# Substitutions in a minibinder against cyclic pyranopterin monophosphate synthase

The starting design is a 63-residue minibinder that lays its first two helices against a largely helical surface of cyclic pyranopterin monophosphate synthase. All structures and binding outcomes here are computed, and none is measured.

Target sequence: MVNIGDKSSSPRRAIAQGRVLLHSADALALVQQAGRKKGDVLTVAKIAGVMGAKLTGQLIPLCHPIALDHVQVDLALNPSHQAVDIEAHTECTGKTGVEMEALTAVTLAGLTIIDMCKSVARNATLTDVRVTFKTGGKSGTYQESAE

Starting design: MSDYDELERLVSELLDDGGPLPAEDIRRFIEVIRELFSPSIPAAARILRQLERSLDRAERAAQ

The two are predicted to dock like this:
């Protein structure tokens, strides 16, 4: 646990990314159809991600609880890789960064996609979960290198 | 806009397209929201009302 008593409150932002590899054309089709209709995998996964971000301080024992100002989870189908790409954005004004909340959102959204697709995608894999951008701390801005 | 407002928007989107979640899934979701979020948060209360109305519809449709 980091000592935050000496830090000033400031705007903090983070972006995390991840990918669910479905390994299944049937699972990709399920997500494509659901994304256009009710009960859809993408909407349930977004809900799970937002809930995960809000609950991070209860789930990760040494992570300080944070009142988030903003959380958004975006999901995009990647048919060429039979995958779903996940991106989570978090913001607060506070004494610590919000990258763990973004990571938790990505993770819970990904697990939800796996859960809802498991009857047709036994090998689904959540991969590449990482922080890609953060700003607002004393170290300045971190941005993952583009290729 | 608060992160509770985003959750409320997504729940509305899930429920508004008319594809009923099974009643058992709605009951579980209600239970989870009640357990994890204070009912004094106005957005949480609104989410619960939406879910409760959807549960009513799902239970009637199953009769």
């Amino acid at each position: 646990m980091v000592n935050i008593g000496d830090k000033s409150s400031s705007p903090r932002r983070a972006i995390a990314q991840g990918r669910v590899l479905l390994h299944s054309a049937d699972a990709l089709a399920l997500v494509q159809q659901a994304g256009r209709k009710k009960g859809d995998v993408l909407t349930v996964a977004k809900i799970a991600g937002v809930m995960g971000a809000k609950l991070t301080g209860q789930l990760i024992p040494l992570c300080h609880p944070i009142a988030l100002d903003h959380v958004q989870v975006d999901l995009a189908l990647n048919p060429s890789h039979q995958a779903v790409d996940i991106e989570a954005h978090t913001e607060c004004t506070g004494k610590t960064g919000v990258e763990m909340e973004a990571l938790t959102a990505v993770t819970l959204a990904g697990l939800t996609i796996i859960d809802m697709c498991k009857s047709v995608a036994r090998n689904a894999t959540l991969t590449d979960v990482r922080v890609t951008f953060k700003t607002g701390g004393k170290s300045g801005t971190y941005q993952e290198s583009a290729e | 806009m608060s992160d509770y407002d985003e959750l409320e928007r997504l729940v509305s989107e899930l429920l508004d397209d008319g594809g009923p979640l099974p009643a058992e899934d709605i009951r579980r979701f209600i239970e989870v929201i009640r357990e994890l979020f204070s009912p004094s948060i106005p957005a949480a209360a609104r989410i619960l009302r939406q879910l409760e109305r959807s549960l009513d519809r799902a239970e009637r449709a199953a009769q």

On binder helix 1, Leu7, Leu10 and Leu14 cover a stretch of the target that includes Thr43, Val44, Ile47, Val50 and Met51. Binder Phe29 and Leu36, on helix 2, meet target Ile47 and Leu55 respectively, and Phe37 in the following loop rests on target Met51 and Lys54. At one end of the site, binder Asp3 and Tyr4 engage target Lys54; at the other, binder Asp17 lies against target Lys38. Each variant is compared with the parent sequence, the best design up to that point. All substitutions are in the binder.

1. Ser2Asp+Glu13Arg is predicted to bind much more weakly than the parent sequence. Ser2, ahead of helix 1, grazes target Asp69, and Glu13, within that helix, grazes target Thr43. The variant has no reliable placement. Aspartate may be repelled by target Asp69, or arginine by the lysine-bearing target loop near Thr43, but the effects cannot be separated.

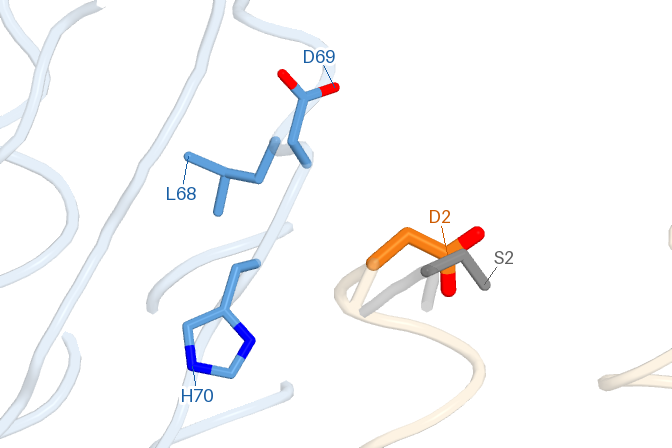
Ser2Asp overlaid on the parent's pose near target Leu68, Asp69 and His70, with the old side chain gray, the new one orange and target residues blue. Throughout, dashed lines are the polar contacts of just the one model drawn; the text follows the consensus of the predictions, so the two can differ.

2. Asp3Ser+Tyr4His+Gly19Lys leaves predicted binding about the same and is not adopted. Early in helix 1, Ser3 trades the salt bridge to target Lys54 for a hydrogen bond and keeps the same packing partners, while His4 reproduces the hydrogen bond of Tyr4. In the loop, Lys19 leans more fully on target Lys38 than glycine does. Neutral polar groups appear able to stand in around target Lys54.

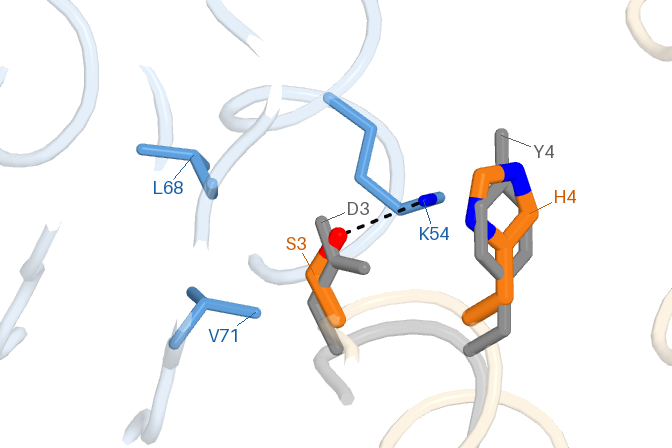
Asp3Ser+Tyr4His beside target Lys54, Leu68 and Val71.

3. Asp3Asn+Leu10Val+Glu13Gln is strongly disfavored by the calculation, which finds no convincing bound arrangement. In the parent, Asp3 pairs with target Lys54, Leu10 sits on target Lys46 and Ile47, and Glu13 is peripheral. Since variant 2 tolerates a neutral position 3, a likelier cause is valine's shorter reach in the middle of helix 1, though this is not isolated.

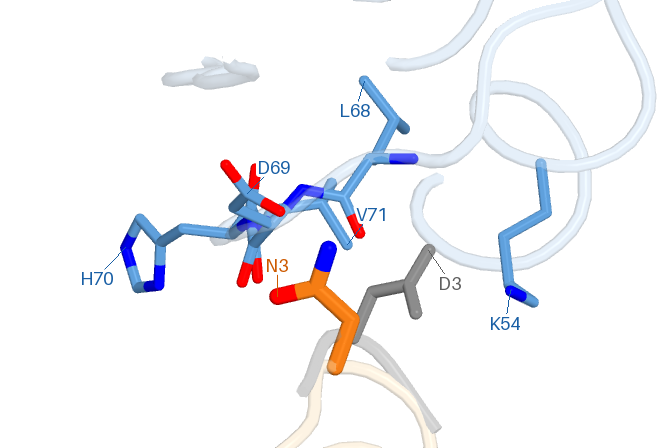
Asp3Asn overlaid on the parent's pose, with target Lys54 and Leu68 through Val71.

4. With Leu14Phe+Leu21Ile, the design is predicted to bind far more weakly. Leu14 nestles among target Gly39, Thr43, Val44 and Ile47, whereas loop residue Leu21 only brushes target Gly39. The variant's position is uncertain, but a rigid aromatic ring may fit poorly in the space that Leu14 fills.

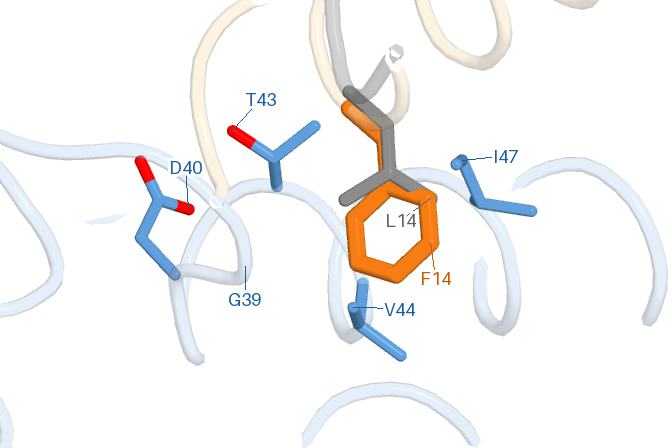
Leu14Phe overlaid on the parent's pose, among target Gly39, Thr43, Val44 and Ile47.

5. Tyr4Glu+Leu21Phe is disfavored by the calculation. It removes the tyrosine that lies against and hydrogen-bonds to target Lys54, and enlarges a loop residue near target Gly39. Glutamate could in principle pair with the lysine, but no dependable complex emerges, and the contacts do not show which substitution is responsible.

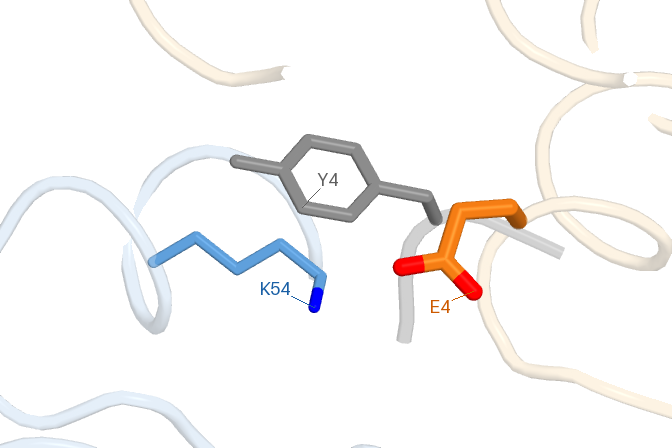
Tyr4Glu beside target Lys54.

6. Glu6Ala+Phe29Leu is predicted to bind more weakly. Glu6, on helix 1, skims target Val50, Val71 and Gln72, while Phe29 reaches from helix 2 to target Ile47. Both replacements are smaller, and the variant cannot be placed with confidence. Losing the ring could loosen packing against the target or between the binder's own helices.

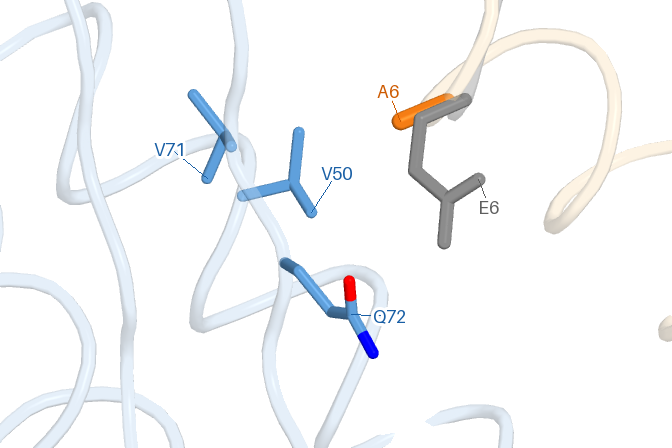
Glu6Ala near target Val50, Val71 and Gln72.

7. Val32Gln is favored by the calculation, and this variant becomes the parent sequence. Val32, on helix 2, makes marginal contact with target Met51, and glutamine finds no lasting partner. Elsewhere, Asp3 stops packing against target Lys54 and Val71, and Tyr4 loses its hydrogen bond. The contacts therefore do not explain the gain. One possibility is that glutamine suits a helix better than β-branched valine does.

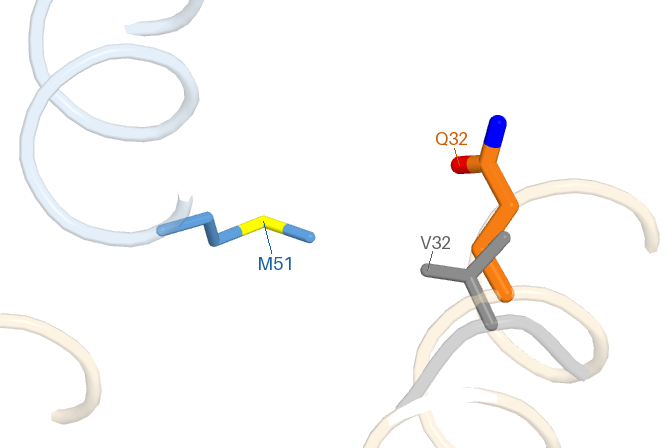
Val32Gln near target Met51.

8. For Arg9Ala+Leu14Phe+Glu35Arg, predicted binding is weaker than for the new parent sequence. Neither Arg9 on helix 1 nor Glu35 on helix 2 holds a steady contact, whereas Leu14 rests on target Thr43, Val44 and Ile47. The variant's own contacts are unresolved. Phe14 is shared with variant 4, which adds to the suspicion that the ring fits badly.

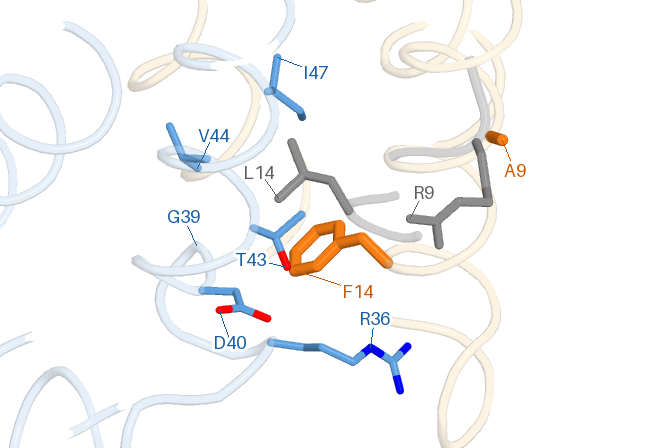
Leu14Phe+Arg9Ala, with target Arg36, Gly39, Thr43, Val44 and Ile47.

9. Asp3Ala+Tyr4Val is predicted to bind more tightly, and both substitutions join Gln32 in the parent sequence. The salt bridge and tyrosine packing at target Lys54 disappear: Ala3 makes only light contacts, and Val4 none that persist. Binder Phe37 also leaves target Met51. In exchange, the backbone of binder Met1 gains hydrogen bonds to target His70 and the backbone of Val71, and Leu14 settles against target Gly39. Smaller side chains plausibly let the N-terminus approach the target strand.

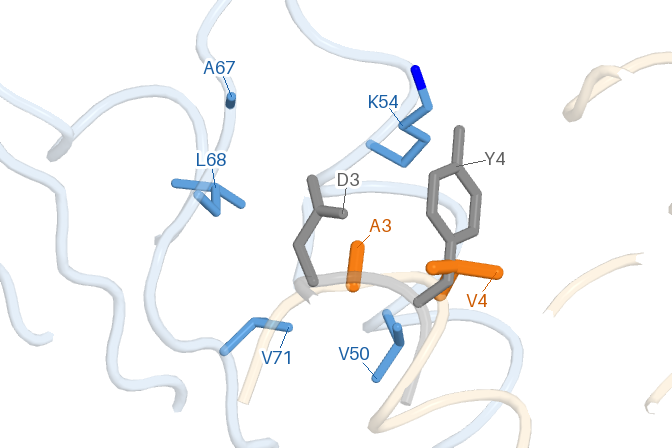
Asp3Ala+Tyr4Val near target Val50, Lys54, Leu68 and Val71.

10. Met1Pro alone is strongly disfavored by the calculation. In the parent, the Met1 backbone hydrogen-bonds to target Asp69, His70 and Val71; with proline, no trustworthy pose remains. Proline's ring ties up the backbone nitrogen and restricts the chain's geometry, which probably hinders pairing with the strand.

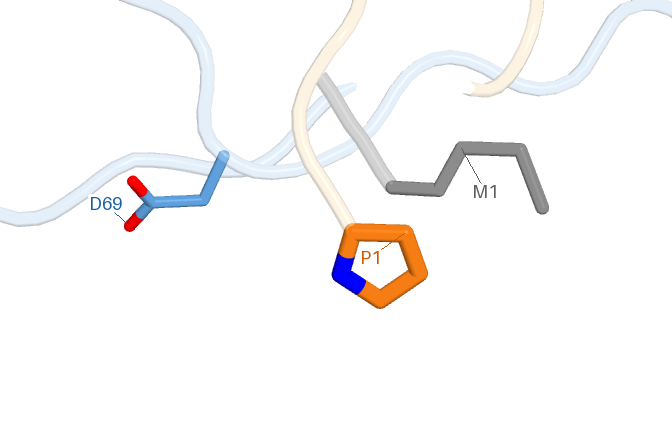
Met1Pro beside target Asp69.

11. Leu7Phe+Glu13Ser+Leu14Ile is predicted to bind much more weakly. Along the parent's helix 1, Leu7 covers target Ile47 and Met51, Glu13 now forms a salt bridge with target Lys38, and Leu14 meets target Gly39, Thr43 and Ile47. The variant has no settled position. Serine cannot keep the ion pair, and the other replacements, though hydrophobic, may have unsuitable shapes.

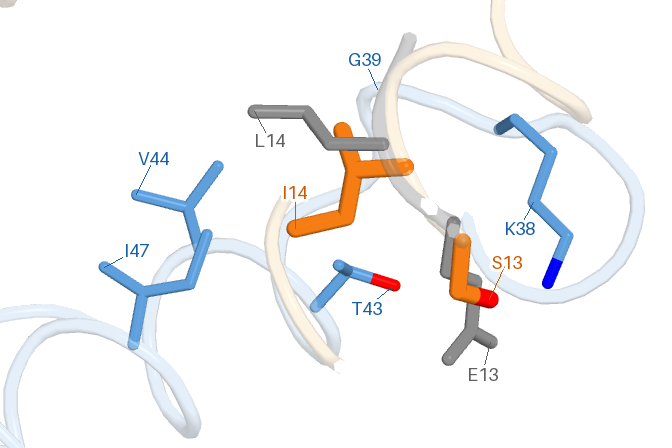
Leu14Ile+Glu13Ser overlaid on the parent's pose, with target Lys38, Gly39, Thr43, Val44 and Ile47.

12. Asp25Glu+Leu36Val is heavily disfavored by the calculation, leaving the binding mode undefined. Both positions are on helix 2, where Asp25 has no stable target contact and Leu36 lies against target Met51 and Leu55. Valine is the likelier culprit, since it is shorter than leucine and may fall short of that hydrophobic patch.

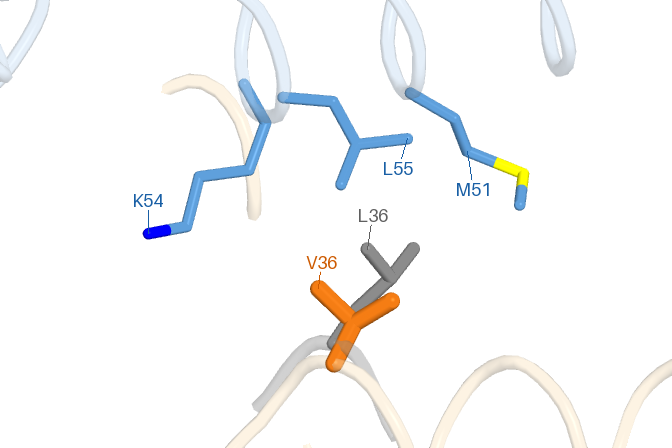
Leu36Val overlaid on the parent's pose, near target Met51, Lys54 and Leu55.

13. With Glu13Ala+Leu14His+Gln32Asp, predicted binding is far weaker. The substitutions remove the salt bridge to target Lys38, put a polar ring where leucine meets target Ile47, and place an acid with low helix propensity near target Met51. Any of these could contribute, and the modelled complex is too uncertain to distinguish them.

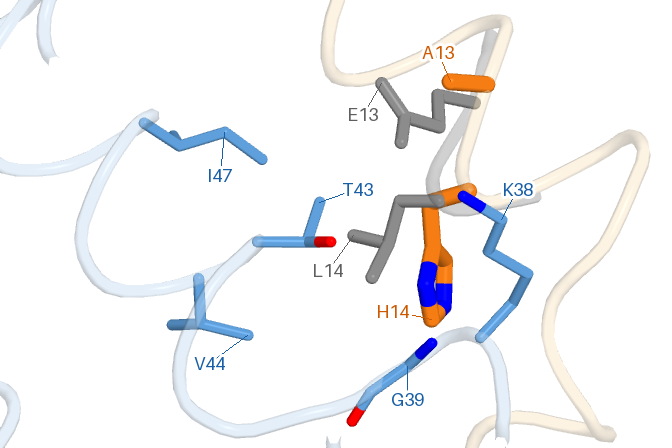
Leu14His+Glu13Ala overlaid on the parent's pose, with target Lys38, Gly39, Thr43, Val44 and Ile47.

14. Ala3Lys is predicted to bind much more weakly. Ala3 sits lightly among target Val50, Lys54, Leu68 and Val71, and the lysine variant finds no clear seat. Aspartate, serine and alanine are all accommodated here, so a long, positive side chain probably crowds the site or is repelled by target Lys54.

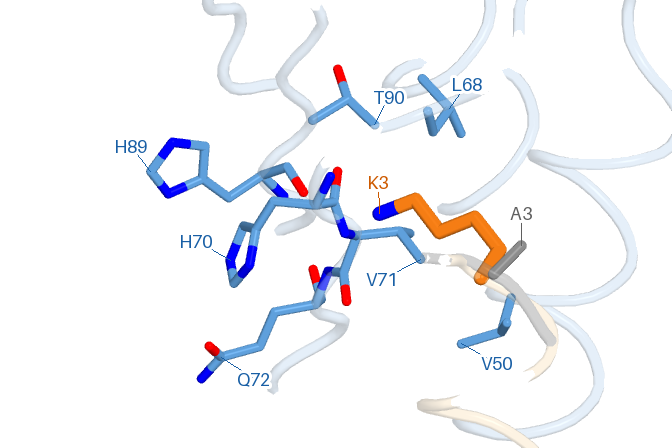
Ala3Lys overlaid on the parent's pose, near target Val50, Leu68, His70 and Val71.

15. Glu6Asp+Leu7Trp+Leu14Arg is strongly disfavored by the calculation, with no credible docking. In the parent, Glu6 lies against target Val71, and both leucines flank target Ile47. Aspartate shortens the first side chain, tryptophan adds considerable bulk, and arginine brings charge to a mostly nonpolar surface. Together they probably disrupt the contact face of helix 1.

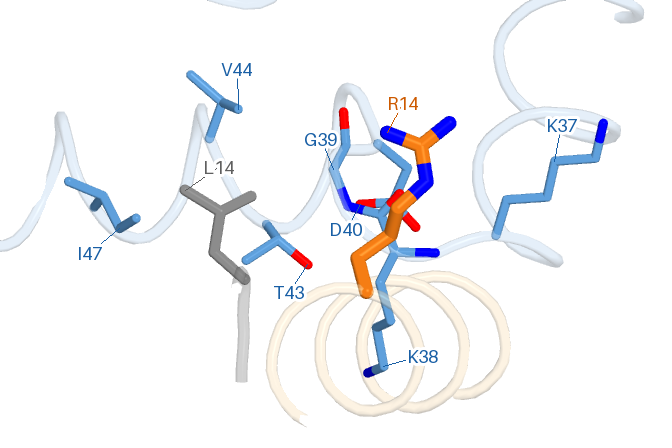
Leu14Arg overlaid on the parent's pose, with target Lys37 through Asp40, Thr43, Val44 and Ile47.

16. Leu7Ala+Leu14Arg+Gly19Ala is predicted to bind far more weakly. No firm pose is available, but alanine is unlikely to span target Ile47 and Met51 as Leu7 does, and Arg14 would replace a hydrophobic contact with positive charge near target Lys37 and Lys38. Loop residue Gly19 has no consistent target contact to lose, although alanine could alter the turn.

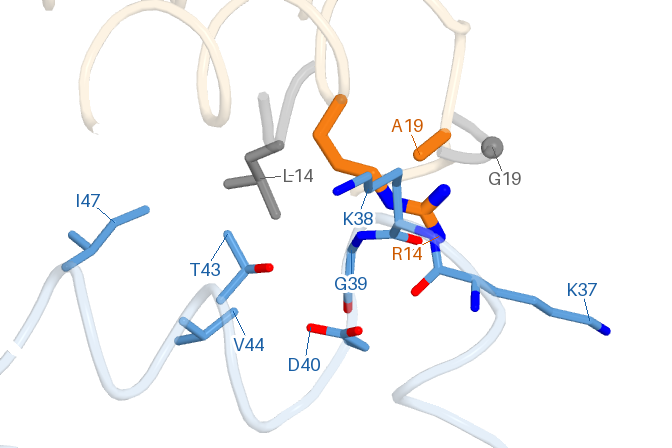
Leu14Arg+Gly19Ala overlaid on the parent's pose, with target Lys37, Lys38, Thr43 and Ile47.

17. Val4Asp+Asp17Asn+Asp25Glu is favored by the calculation and is kept. Unlike valine, Asp4 forms a salt bridge with target Lys54. At the far end of helix 1, Asn17 leaves target Lys38 and just reaches target Gly35, while position 25 still has no steady partner. Binder Ala3 now packs against target Lys54 and Val71, and Leu7 shifts from target Ile47 to Lys54. Binder Phe29 and Leu36 give up target Ile47 and Met51 respectively. The new ion pair is a plausible source of the gain, but it is not tested alone.

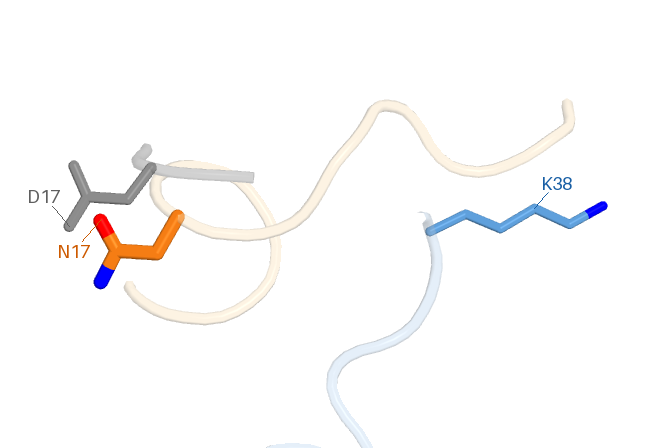
Asp17Asn near target Lys38.

The best design overall is variant 17, which carries Asp3Ala+Tyr4Asp+Asp17Asn+Asp25Glu+Val32Gln relative to the start and is predicted to bind much more tightly than the starting design.

Final design: MSADDELERLVSELLDNGGPLPAEEIRRFIEQIRELFSPSIPAAARILRQLERSLDRAERAAQ

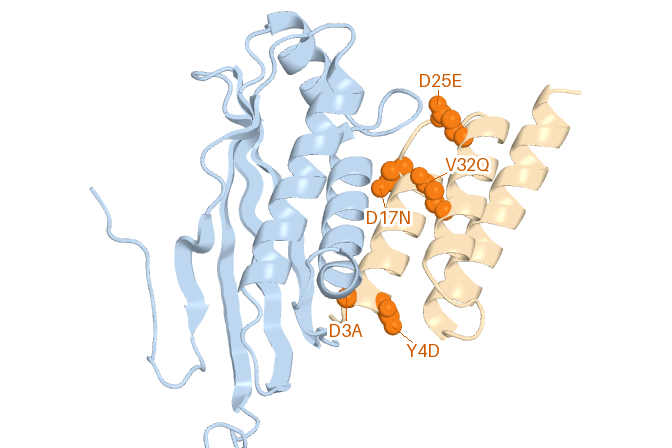
The final complex, with the target pale blue, the binder pale orange and side chains that differ from the start as orange spheres.

Against this target, the predictions favor a row of leucines at binder positions 7, 10 and 14, covering the target helix from Thr43 to Lys54, with binder Leu36 and Phe37 extending the patch over target Met51 and Leu55. Every variant that replaces one of these leucines is disfavored, even when the replacement is hydrophobic. Each also carries other substitutions, so the case for leucine rests on the overall pattern.

At the N-terminus, the predictions favor a backbone free to hydrogen-bond with target Asp69, His70 and Val71, and a small residue such as alanine at position 3. In the best design, Asp4 pairs with target Lys54, although glutamate there, in an earlier parent and together with Leu21Phe, is disfavored. Glutamine is preferred to valine at position 32 despite making little contact.

The clearest things to avoid are proline at position 1 and lysine at position 3, each of which sharply weakens predicted binding by itself. The combined substitutions also argue against aromatic, charged or β-branched residues at position 14, much larger or smaller ones at position 7, and valine at positions 10 and 36.